The binder covers a surface made mostly of loops on the target, a bacterial formyl transferase N-terminal domain-containing protein. Aromatic and aliphatic side chains lie there alongside charged ones. All structures and binding outcomes here are computed predictions, not laboratory measurements.

The target sequence is: MKMYKIAIVTDEQSWIKPYIERLERDLRSMGHTVVCRYDFDTENSYDFVFLLSYQEIIKKEWLCLNRHNLVVHESDLPQGKGWSPLTWQILEGKSQITITLFEADEHVDAGKIYLQKKMCFDGTELIDELRRVQGETTHALCTAFVQDYPDILRTARKQVGEESFYPRRRAKDSRLDLDRTIREQINLFRVVDNDRYPAFFEWMGYRYYLKISREKEDLL

The starting design, an 86-residue minibinder, is: MILPFKNKSPDEFFDETEELLEEFAERLKNGEVDDLDELVEAFMEDAEELIISFISEEAFKENYPFLEFMFRYEFEELFEDDEDEQ

Structure prediction before any mutation:
């Protein structure tokens, strides 16, 4: 079995960190040399660099240090390029969301696709379950790439079709519209983080924050 | 998402482009430009060298639809915020 030198680069403050720690552990158990970092390594070369929940500037010359620089993006590329693709698609009411593992290059979200999976949602999930499915699927995509390498390169394909983009989201995007019903805005409640960027509205000179939770089983 | 930036940070990119965005937004408010499409076109022409200083000429050309979308969205947000302040 061939052993690889692997870096996983993420944001230290990301919700995805527990899934990355599990990925690191599982890849090491397969015999690989694995490091987890919070910045792109410009001093060493790796077989694989996984860039997960990571937005730092990476020069073209730095991508050439590694055999593969790999990104996981939660859309059916070339559709849904840009920011927060899972969030935008939940807001759009989608119940099946493609997640793509692809090669990073100088084109935003445009490199060769190695793997895709579909995440399925029933419309009731709040942010913690959305994150769980995303984190578990990201782990599965990354392990599958490593396990099937180099054979997986034979199924690599260029992106085909019309591209579309999602814009950057900001804290103000969690603002509720007082003239719309909860039902019309339920998907916003699904994507907000109750602790970091809760849903809010303004009324009579005050800002009101809402926290949402759900409970199952009492109705059955 | 990964952009192949040169030696500058994403924060510097957004800060410097925001300054230019605000300058161009004033053109719409004072009547020098009368619609959003014309404003975005003028912005992209003037911003080209600035953007290339952050990424590269190749990255600018290859990512033009994304860059135009991004700045159009920022103009829409900035224009809406100005109306709310009145």
């Amino acid at each position: 079995m061939k052993m690889y030198k692997i870096a996983i680069v993420t944001d230290e403050q990301s919700w995805i960190k527990p899934y990355i720690e599990r990925l690191e552990r599982d890849l090491r158990s397969m015999g690989h040399t694995v490091v987890c970092r919070y910045d792109f390594d410009t001093e060493n070369s790796y077989d694989f660099v996984f860039l997960l929940s990571y937005q730092e500037i990476i020069k073209k010359e730095w991508l050439c240090l590694n055999r593969h620089n790999l990104v996981v993006h939660e859309s059916d590329l070339p559709q849904g390029k840009g920011w927060s693709p899972l969030t935008w698609q939940i807001l759009e009411g989608k119940s099946q969301i493609t997640i793509t593992l692809f090669e990073a290059d100088e084109h935003v979200d445009a490199g060769k696709i190695y793997l895709q999976k579909k995440m399925c949602f029933d419309g009731t999930e709040l942010i913690d379950e959305l994150r769980r499915v995303q984190g578990e699927t990201t782990h599965a995509l990354c392990t599958a790439f490593v396990q099937d390498y180099p054979d997986i390169l034979r199924t690599a394909r260029k992106q085909v079709g019309e591209e579309s983009f999602y814009p950057r989201r900001r804290a103000k995007d969690s603002r509720l519209d007082l003239d719309r019903t909860i039902r019309e805005q339920i998907n916003l409640f699904r994507v907000v983080d109750n602790d970091r960027y809760p849903a809010f509205f303004e009324w009579m000179g005050y800002r009101y924050y809402l926290k949402i939770s759900r409970e199952k089983e009492d109705l059955l | 998402m990964i952009l192949p930036f040169k030696n500058k940070s994403p924060d510097e990119f957004f800060d410097e482009t925001e300054e230019l965005l605000e300058e161009f937004a004033e053109r719409l408010k004072n009547g020098e430009v009368d619609d959003l499409d014309e404003l975005v076109e003028a912005f992209m022409e003037d911003a080209e060298e600035l953007i290339i200083s952050f990424i590269s000429e190749e990255a600018f050309k290859e990512n033009y639809p994304f860059l135009e979308f991004m700045f159009r969205y920022e103009f829409e947000e900035l224009f809406e915020d100005d109306e709310d302040e009145q």

Each design adds mutations to the parent, the best binder so far.

## E58Y/F69I

In the binder's third helix, Glu58 forms a salt bridge with target Lys60 near the like-charged Glu106, while Phe69 rests on target Phe165, Tyr166 and Pro167. Would you expect E58Y/F69I to help this binder engage the target?

No, it should greatly hinder engagement. The variant cannot be placed reliably, so its contacts are unknown. Losing the charge pair, the ring or both could be responsible.

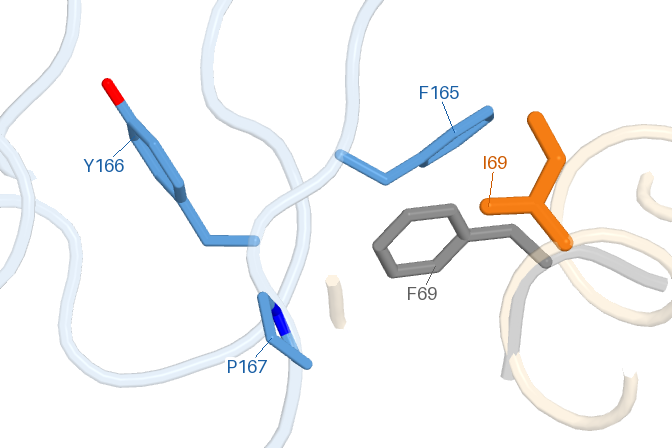
F69I laid onto the parent's pose, with the old side chain gray, the new one orange and target Phe165, Tyr166 and Pro167 blue. Throughout, dashed lines are the polar contacts of just the one model drawn; the text counts only contacts that most of the models share.

## F69P/E74K

Along the helix from Phe69, binder Glu74 pairs with target Arg170. What does F69P/E74K do to recognition of the target?

Recognition is predicted to suffer, and no dependable pose emerges. Proline tends to disrupt helices and lysine could repel the arginine, so either may contribute.

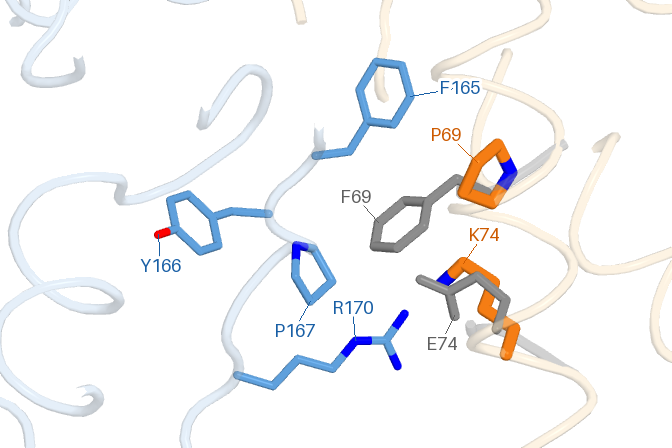
F69P/E74K on the parent's pose, beside target Phe165, Tyr166, Pro167 and Arg170.

## F69M/E74D

F69M/E74D swaps the same ring for a flexible hydrophobic chain and shortens the acid facing target Arg170. Does it weaken or strengthen binding?

It sharply weakens predicted binding. The placement is uncertain, but preserving hydrophobicity and charge seems insufficient, perhaps because shape and reach also matter.

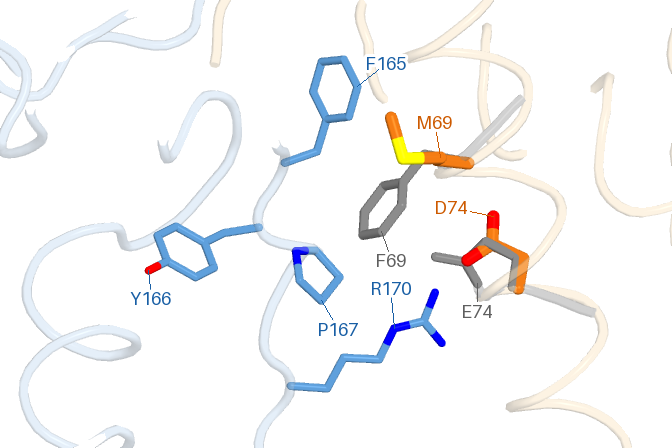
F69M/E74D on the parent's pose, near target Phe165, Tyr166, Pro167 and Arg170.

## K6G/E62K

Lys6, in the binder's N-terminal loop, grazes target Ile57 and Lys59. Glu62, in its third helix, lies against target His107 and hydrogen-bonds to it. Is K6G/E62K likely to harm binding?

No, it is predicted to help, and this becomes the parent. Gly6 makes a backbone-to-backbone hydrogen bond with target Ile57, while Lys62 stays against target His107 with a backbone hydrogen bond. Glycine's flexibility may help, as may a positive charge near target Glu106.

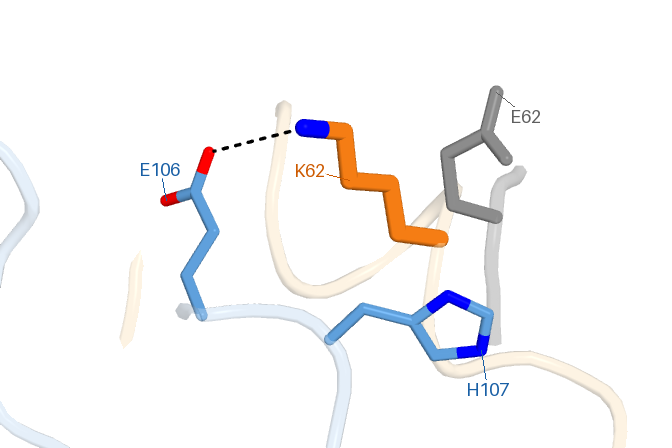
E62K beside target Glu106 and His107.

## P4L/F69I

Pro4, in the binder's loop, touches target Ile57 and Val108, and binder Phe69 still covers target Phe165 through Pro167. Is P4L/F69I worth synthesizing for tighter binding?

No, it is predicted to bind far worse. Without a trustworthy pose, contacts cannot explain why. F69I has featured in a loss before, though neither mutation is tested alone.

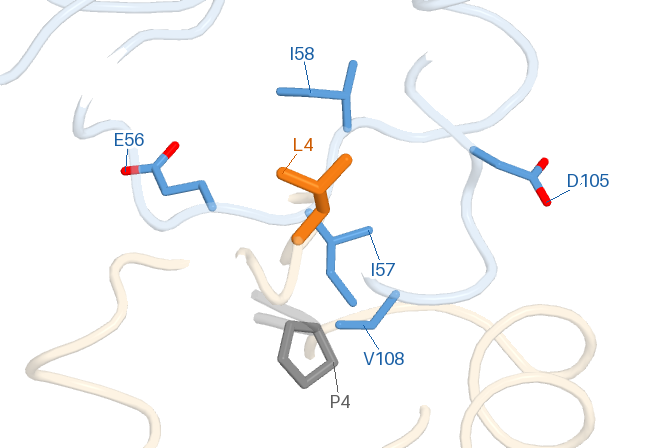
P4L on the parent's pose, among target Glu56, Ile57, Ile58 and Val108.

## I2V/K8G

In the same loop, binder Ile2 contacts target Leu51 and Val71, while binder Lys8 has no lasting partner. Would you expect I2V/K8G to aid engagement?

Yes, it should, and both mutations are carried forward. Val2 now meets target Ile57, and Gly8 just brushes target Gln55. A smaller, more flexible loop may settle more easily, although these contacts hardly explain the gain.

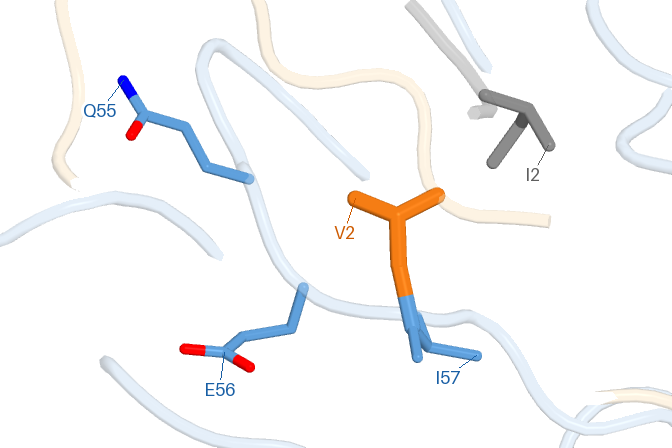
I2V near target Gln55, Glu56 and Ile57, with the old binder laid onto the new pose.

## G6N/K62S

Binder Gly6 now skims target Trp83, Ser84 and Arg168, while binder Lys62 holds target His107 and forms a salt bridge with Glu106. How does G6N/K62S affect recognition?

Predicted recognition suffers. The binder shifts, and Asn6 makes a backbone hydrogen bond to target Lys59. Ser62 still touches target His107 but loses the hydrogen bond and salt bridge, plausibly part of the cost.

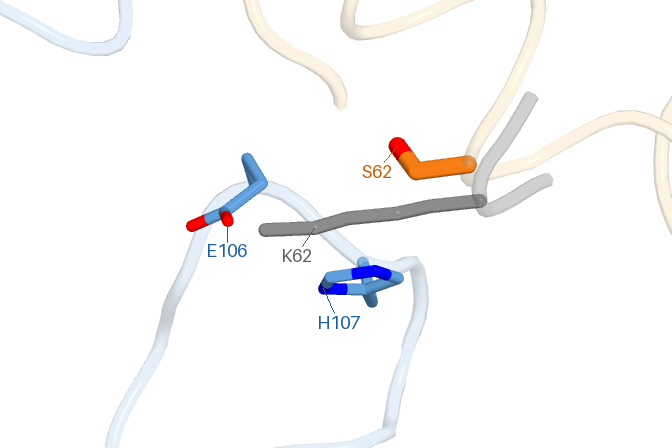
K62S beside target Glu106 and His107.

## P4K/F69W

Binder Pro4 now scarcely reaches target Gln55, and binder Phe69 remains on target Phe165 through Pro167. Does P4K/F69W weaken or strengthen binding?

Modelled binding weakens greatly. Lys4 gains backbone hydrogen bonds with target Glu56 and Ile57 and a salt bridge to Glu56, and Trp69 keeps the old ring's partners. However, the pose moves, and binder Asn63 loses its packing against target His107 and Val108. Local gains may come at the expense of the wider fit.

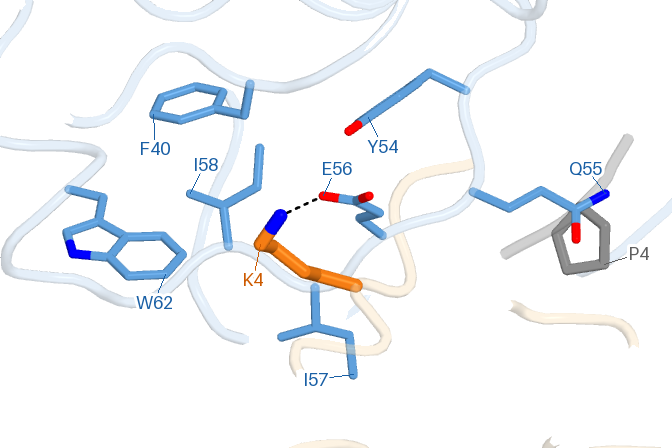
P4K among target Glu56, Ile57, Ile58 and Trp62, with the old binder laid onto the new pose.

## F66L/Y73H

On the binder's third helix, Phe66 contacts target Gly82, Trp83 and Phe165, and Tyr73 leans on target Pro167. Is F66L/Y73H likely to be harmful?

No, it is predicted to be about neutral, and the parent stays. Leu66 meets target Trp83, Val108 and Phe165, and His73 keeps target Pro167. Another hydrophobic side chain and another ring seem adequate substitutes.

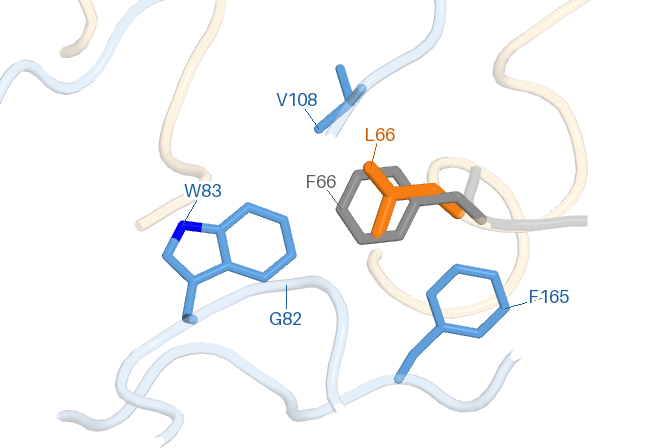
F66L among target Gly82, Trp83, Val108 and Phe165.

## F69Y/Y73V

Binder Phe69 and Tyr73 both lie against target Pro167. If the goal is tighter binding, is F69Y/Y73V worth making?

No, it is expected to bind worse. Both replacements keep their predecessors' partners as the pose shifts, so contacts offer little explanation. The added hydroxyl may fit poorly, or valine may be too short and unfavorable in a helix.

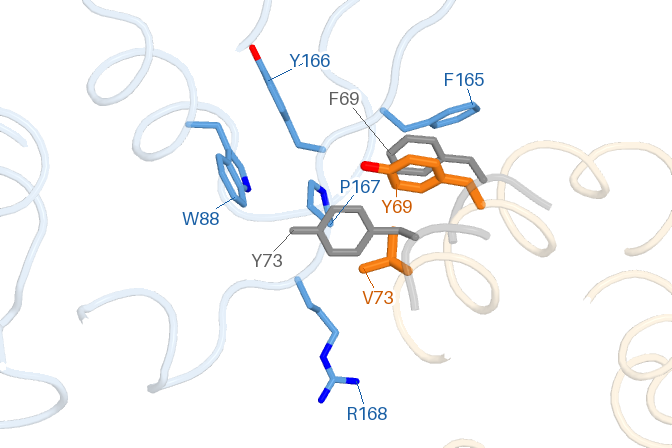
F69Y/Y73V near target Trp88, Phe165, Tyr166 and Pro167.

## P4L/P10L

Binder Pro4 only grazes target Gln55, and Pro10, in the binder's first helix, makes no consistent contact. Would you expect P4L/P10L to help engagement?

Yes, it should help greatly, and this becomes the parent. In a shifted pose, Leu4 forms backbone hydrogen bonds with target Glu56 and Ile58. Leu10 covers target Gln55 through Ile57, with a backbone hydrogen bond to Glu56, and binder Met1 settles against target Leu51, Tyr54 and Val71. Proline restricts the backbone and lacks an amide hydrogen, so replacing it may let the chains pair.

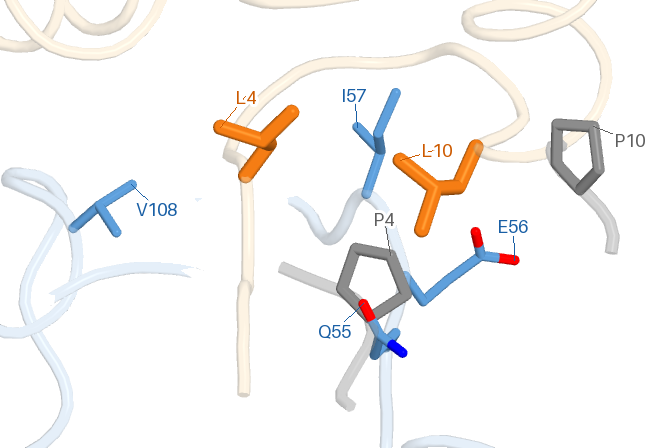
P4L/P10L near target Gln55, Glu56, Ile57 and Val108, with the old binder laid onto the new pose.

## F69I/M70D

Binder Phe69 still spans target Phe165 through Pro167, and its neighbor Met70 touches target Trp83. What happens to recognition with F69I/M70D?

It is predicted to suffer. Ile69 retains only target Phe165, while Asp70 trades the tryptophan contact for a hydrogen bond to the backbone of target Arg168. That bond probably cannot repay the lost hydrophobic packing.

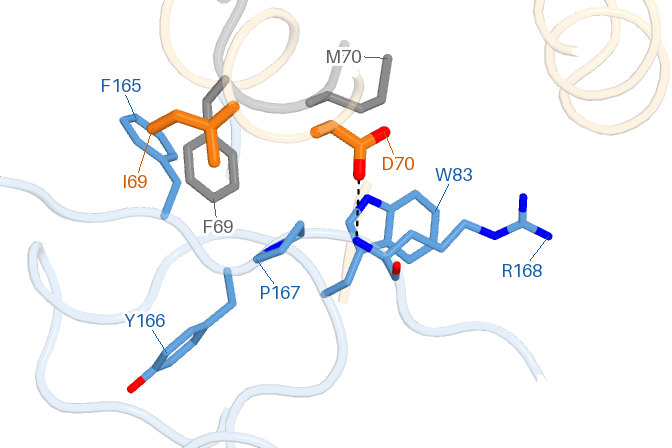
F69I/M70D beside target Trp83, Phe165, Pro167 and Arg168.

## L3I/F69I

Leu3, in the binder's loop, rests on target Tyr54, and binder Phe69 occupies its usual patch. Does L3I/F69I weaken or strengthen binding?

It weakens predicted binding. Ile3 contacts target Leu51 and Ile58 instead, and Ile69 again misses target Tyr166 and Pro167. Hydrogen bonds to target Glu106 also disappear. Isoleucine seems unable to cover the area a flat ring does.

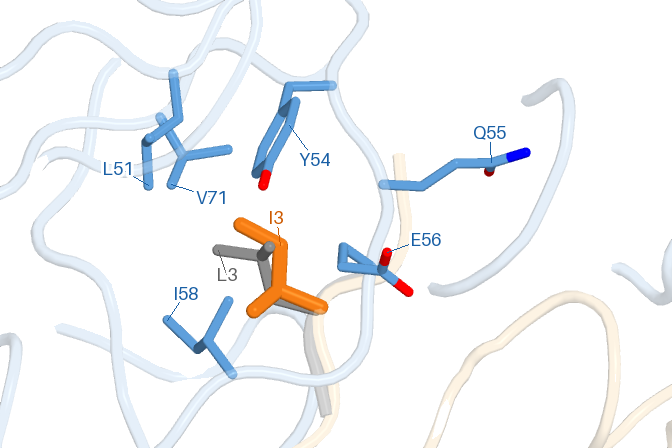
L3I among target Leu51, Tyr54, Ile58 and Val71.

## L3E/K62Y

Binder Leu3 touches target Tyr54, while binder Lys62 pairs with target Glu106 close to target Lys60. Is L3E/K62Y likely to harm binding?

Yes, harm is predicted. Glu3 lies against target Ile58, Val71 and Phe102, near Asp109, and Tyr62 meets target His107 without the salt bridge. Placing an acid among hydrophobic groups and near another acid is probably costly.

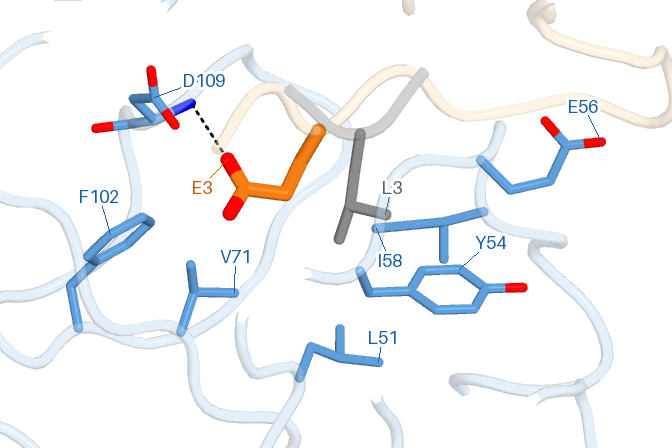
L3E among target Ile58, Val71, Phe102 and Asp109.

## F69S/Y73I

F69S/Y73I replaces the binder's rings against target Pro167 with a small polar side chain and a branched one. Is it worth synthesizing?

No, predicted binding is far worse. Ile73 keeps target Pro167, but Ser69 reaches only target Phe165, and hydrogen bonds to target Glu106 are lost. Uncovering the aromatic patch likely contributes.

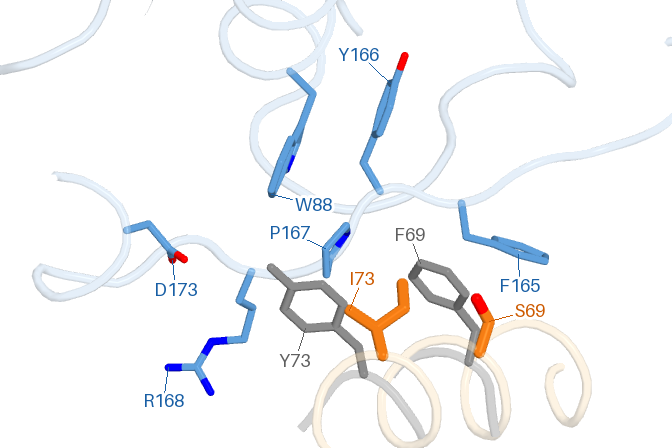
F69S/Y73I near target Trp88, Phe165, Tyr166 and Pro167.

## L4Y/L21I

Binder Leu4 bonds through its backbone to target Glu56 and Ile58, while Leu21, in the binder's first helix, has no regular target partner. Would you expect L4Y/L21I to help?

No, it should hinder engagement. Tyr4 keeps those bonds and adds packing against target Ile57, Trp83 and Val108, and Ile21 remains unengaged. Yet binder Glu18 loses its salt bridge with target Arg170. Either the bulkier ring or a change within the helix may disturb the fit.

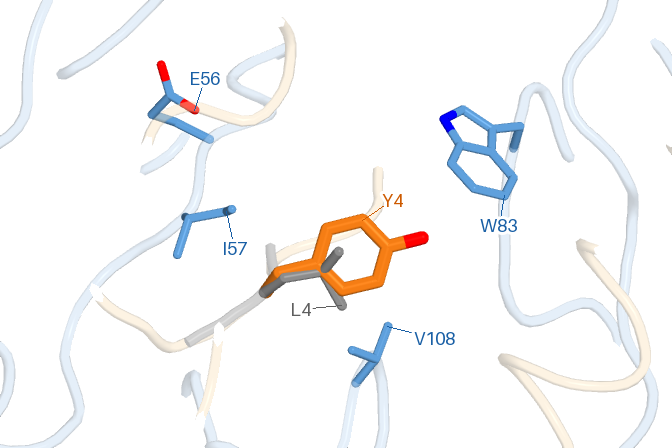
L4Y among target Glu56, Ile57, Trp83 and Val108.

## G6A/F14M

Binder Gly6 now pairs with the backbone of target Ile58, and Phe14, in the binder's first helix, lies on target Trp83 and Arg168. How does G6A/F14M affect recognition?

Predicted recognition suffers badly. The backbone of Ala6 bonds to target Lys59 instead, Met14 only skims target Arg168, and binder Met1 leaves target Leu51, Tyr54 and Val71. The loop may need glycine's freedom, the tryptophan may need the ring, or both.

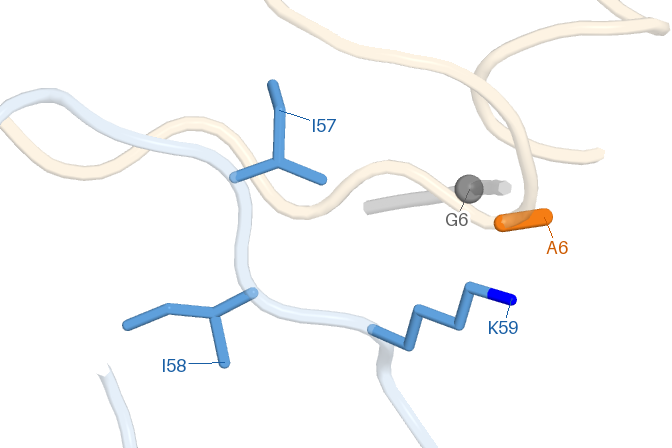
G6A beside target Ile57, Ile58 and Lys59.

## What the predictions favor

The best design comes from P4L/P10L and carries I2V/P4L/K6G/K8G/P10L/E62K in all. It is predicted to bind far better than the start, with a confidently modelled interface.

Its sequence is: MVLLFGNGSLDEFFDETEELLEEFAERLKNGEVDDLDELVEAFMEDAEELIISFISEEAFKKNYPFLEFMFRYEFEELFEDDEDEQ

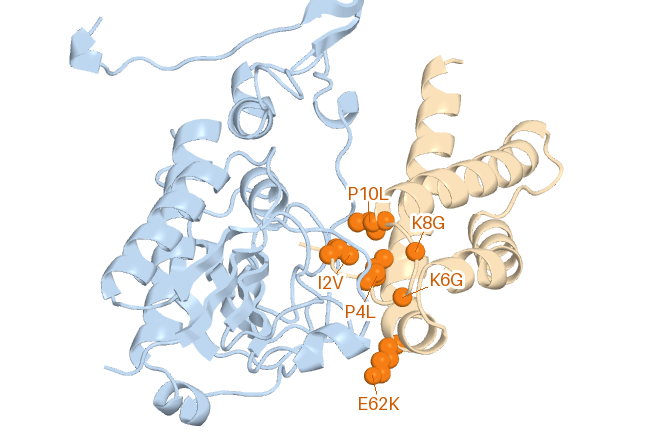
The final complex, with the target pale blue, the binder pale orange and side chains that differ from the start as orange spheres.

The predictions favor an adaptable N-terminal loop whose Leu4 and Gly6 pair with the target backbone at Glu56 and Ile58. Hydrophobic binder residues surround this pairing: Met1 against target Leu51, Tyr54 and Val71, Leu3 against target Tyr54, Phe5 against target Ile58, and Leu10 against target Ile57.

They also favor hydrophobic cover for target Trp83 from binder Phe14, Phe66 and Met70, and phenylalanine at binder position 69 across target Phe165 through Pro167. Leucine at 66 with histidine at 73 is tolerated. Binder Asn63 hydrogen-bonds to the target backbone, and charges match around the site: binder Glu18 and Glu74 with target Arg170, binder Glu77 and Asp81 with target Lys172, binder Glu58 with target Lys60, and binder Lys62 with target Glu106.

The predictions argue against keeping both prolines at binder positions 4 and 10, putting acids at 3 or 70, and replacing Gly6 or Phe69. Every design lacking Phe69 fares worse, even with another aromatic ring there, though mutations always come in pairs and each residue's share remains an inference.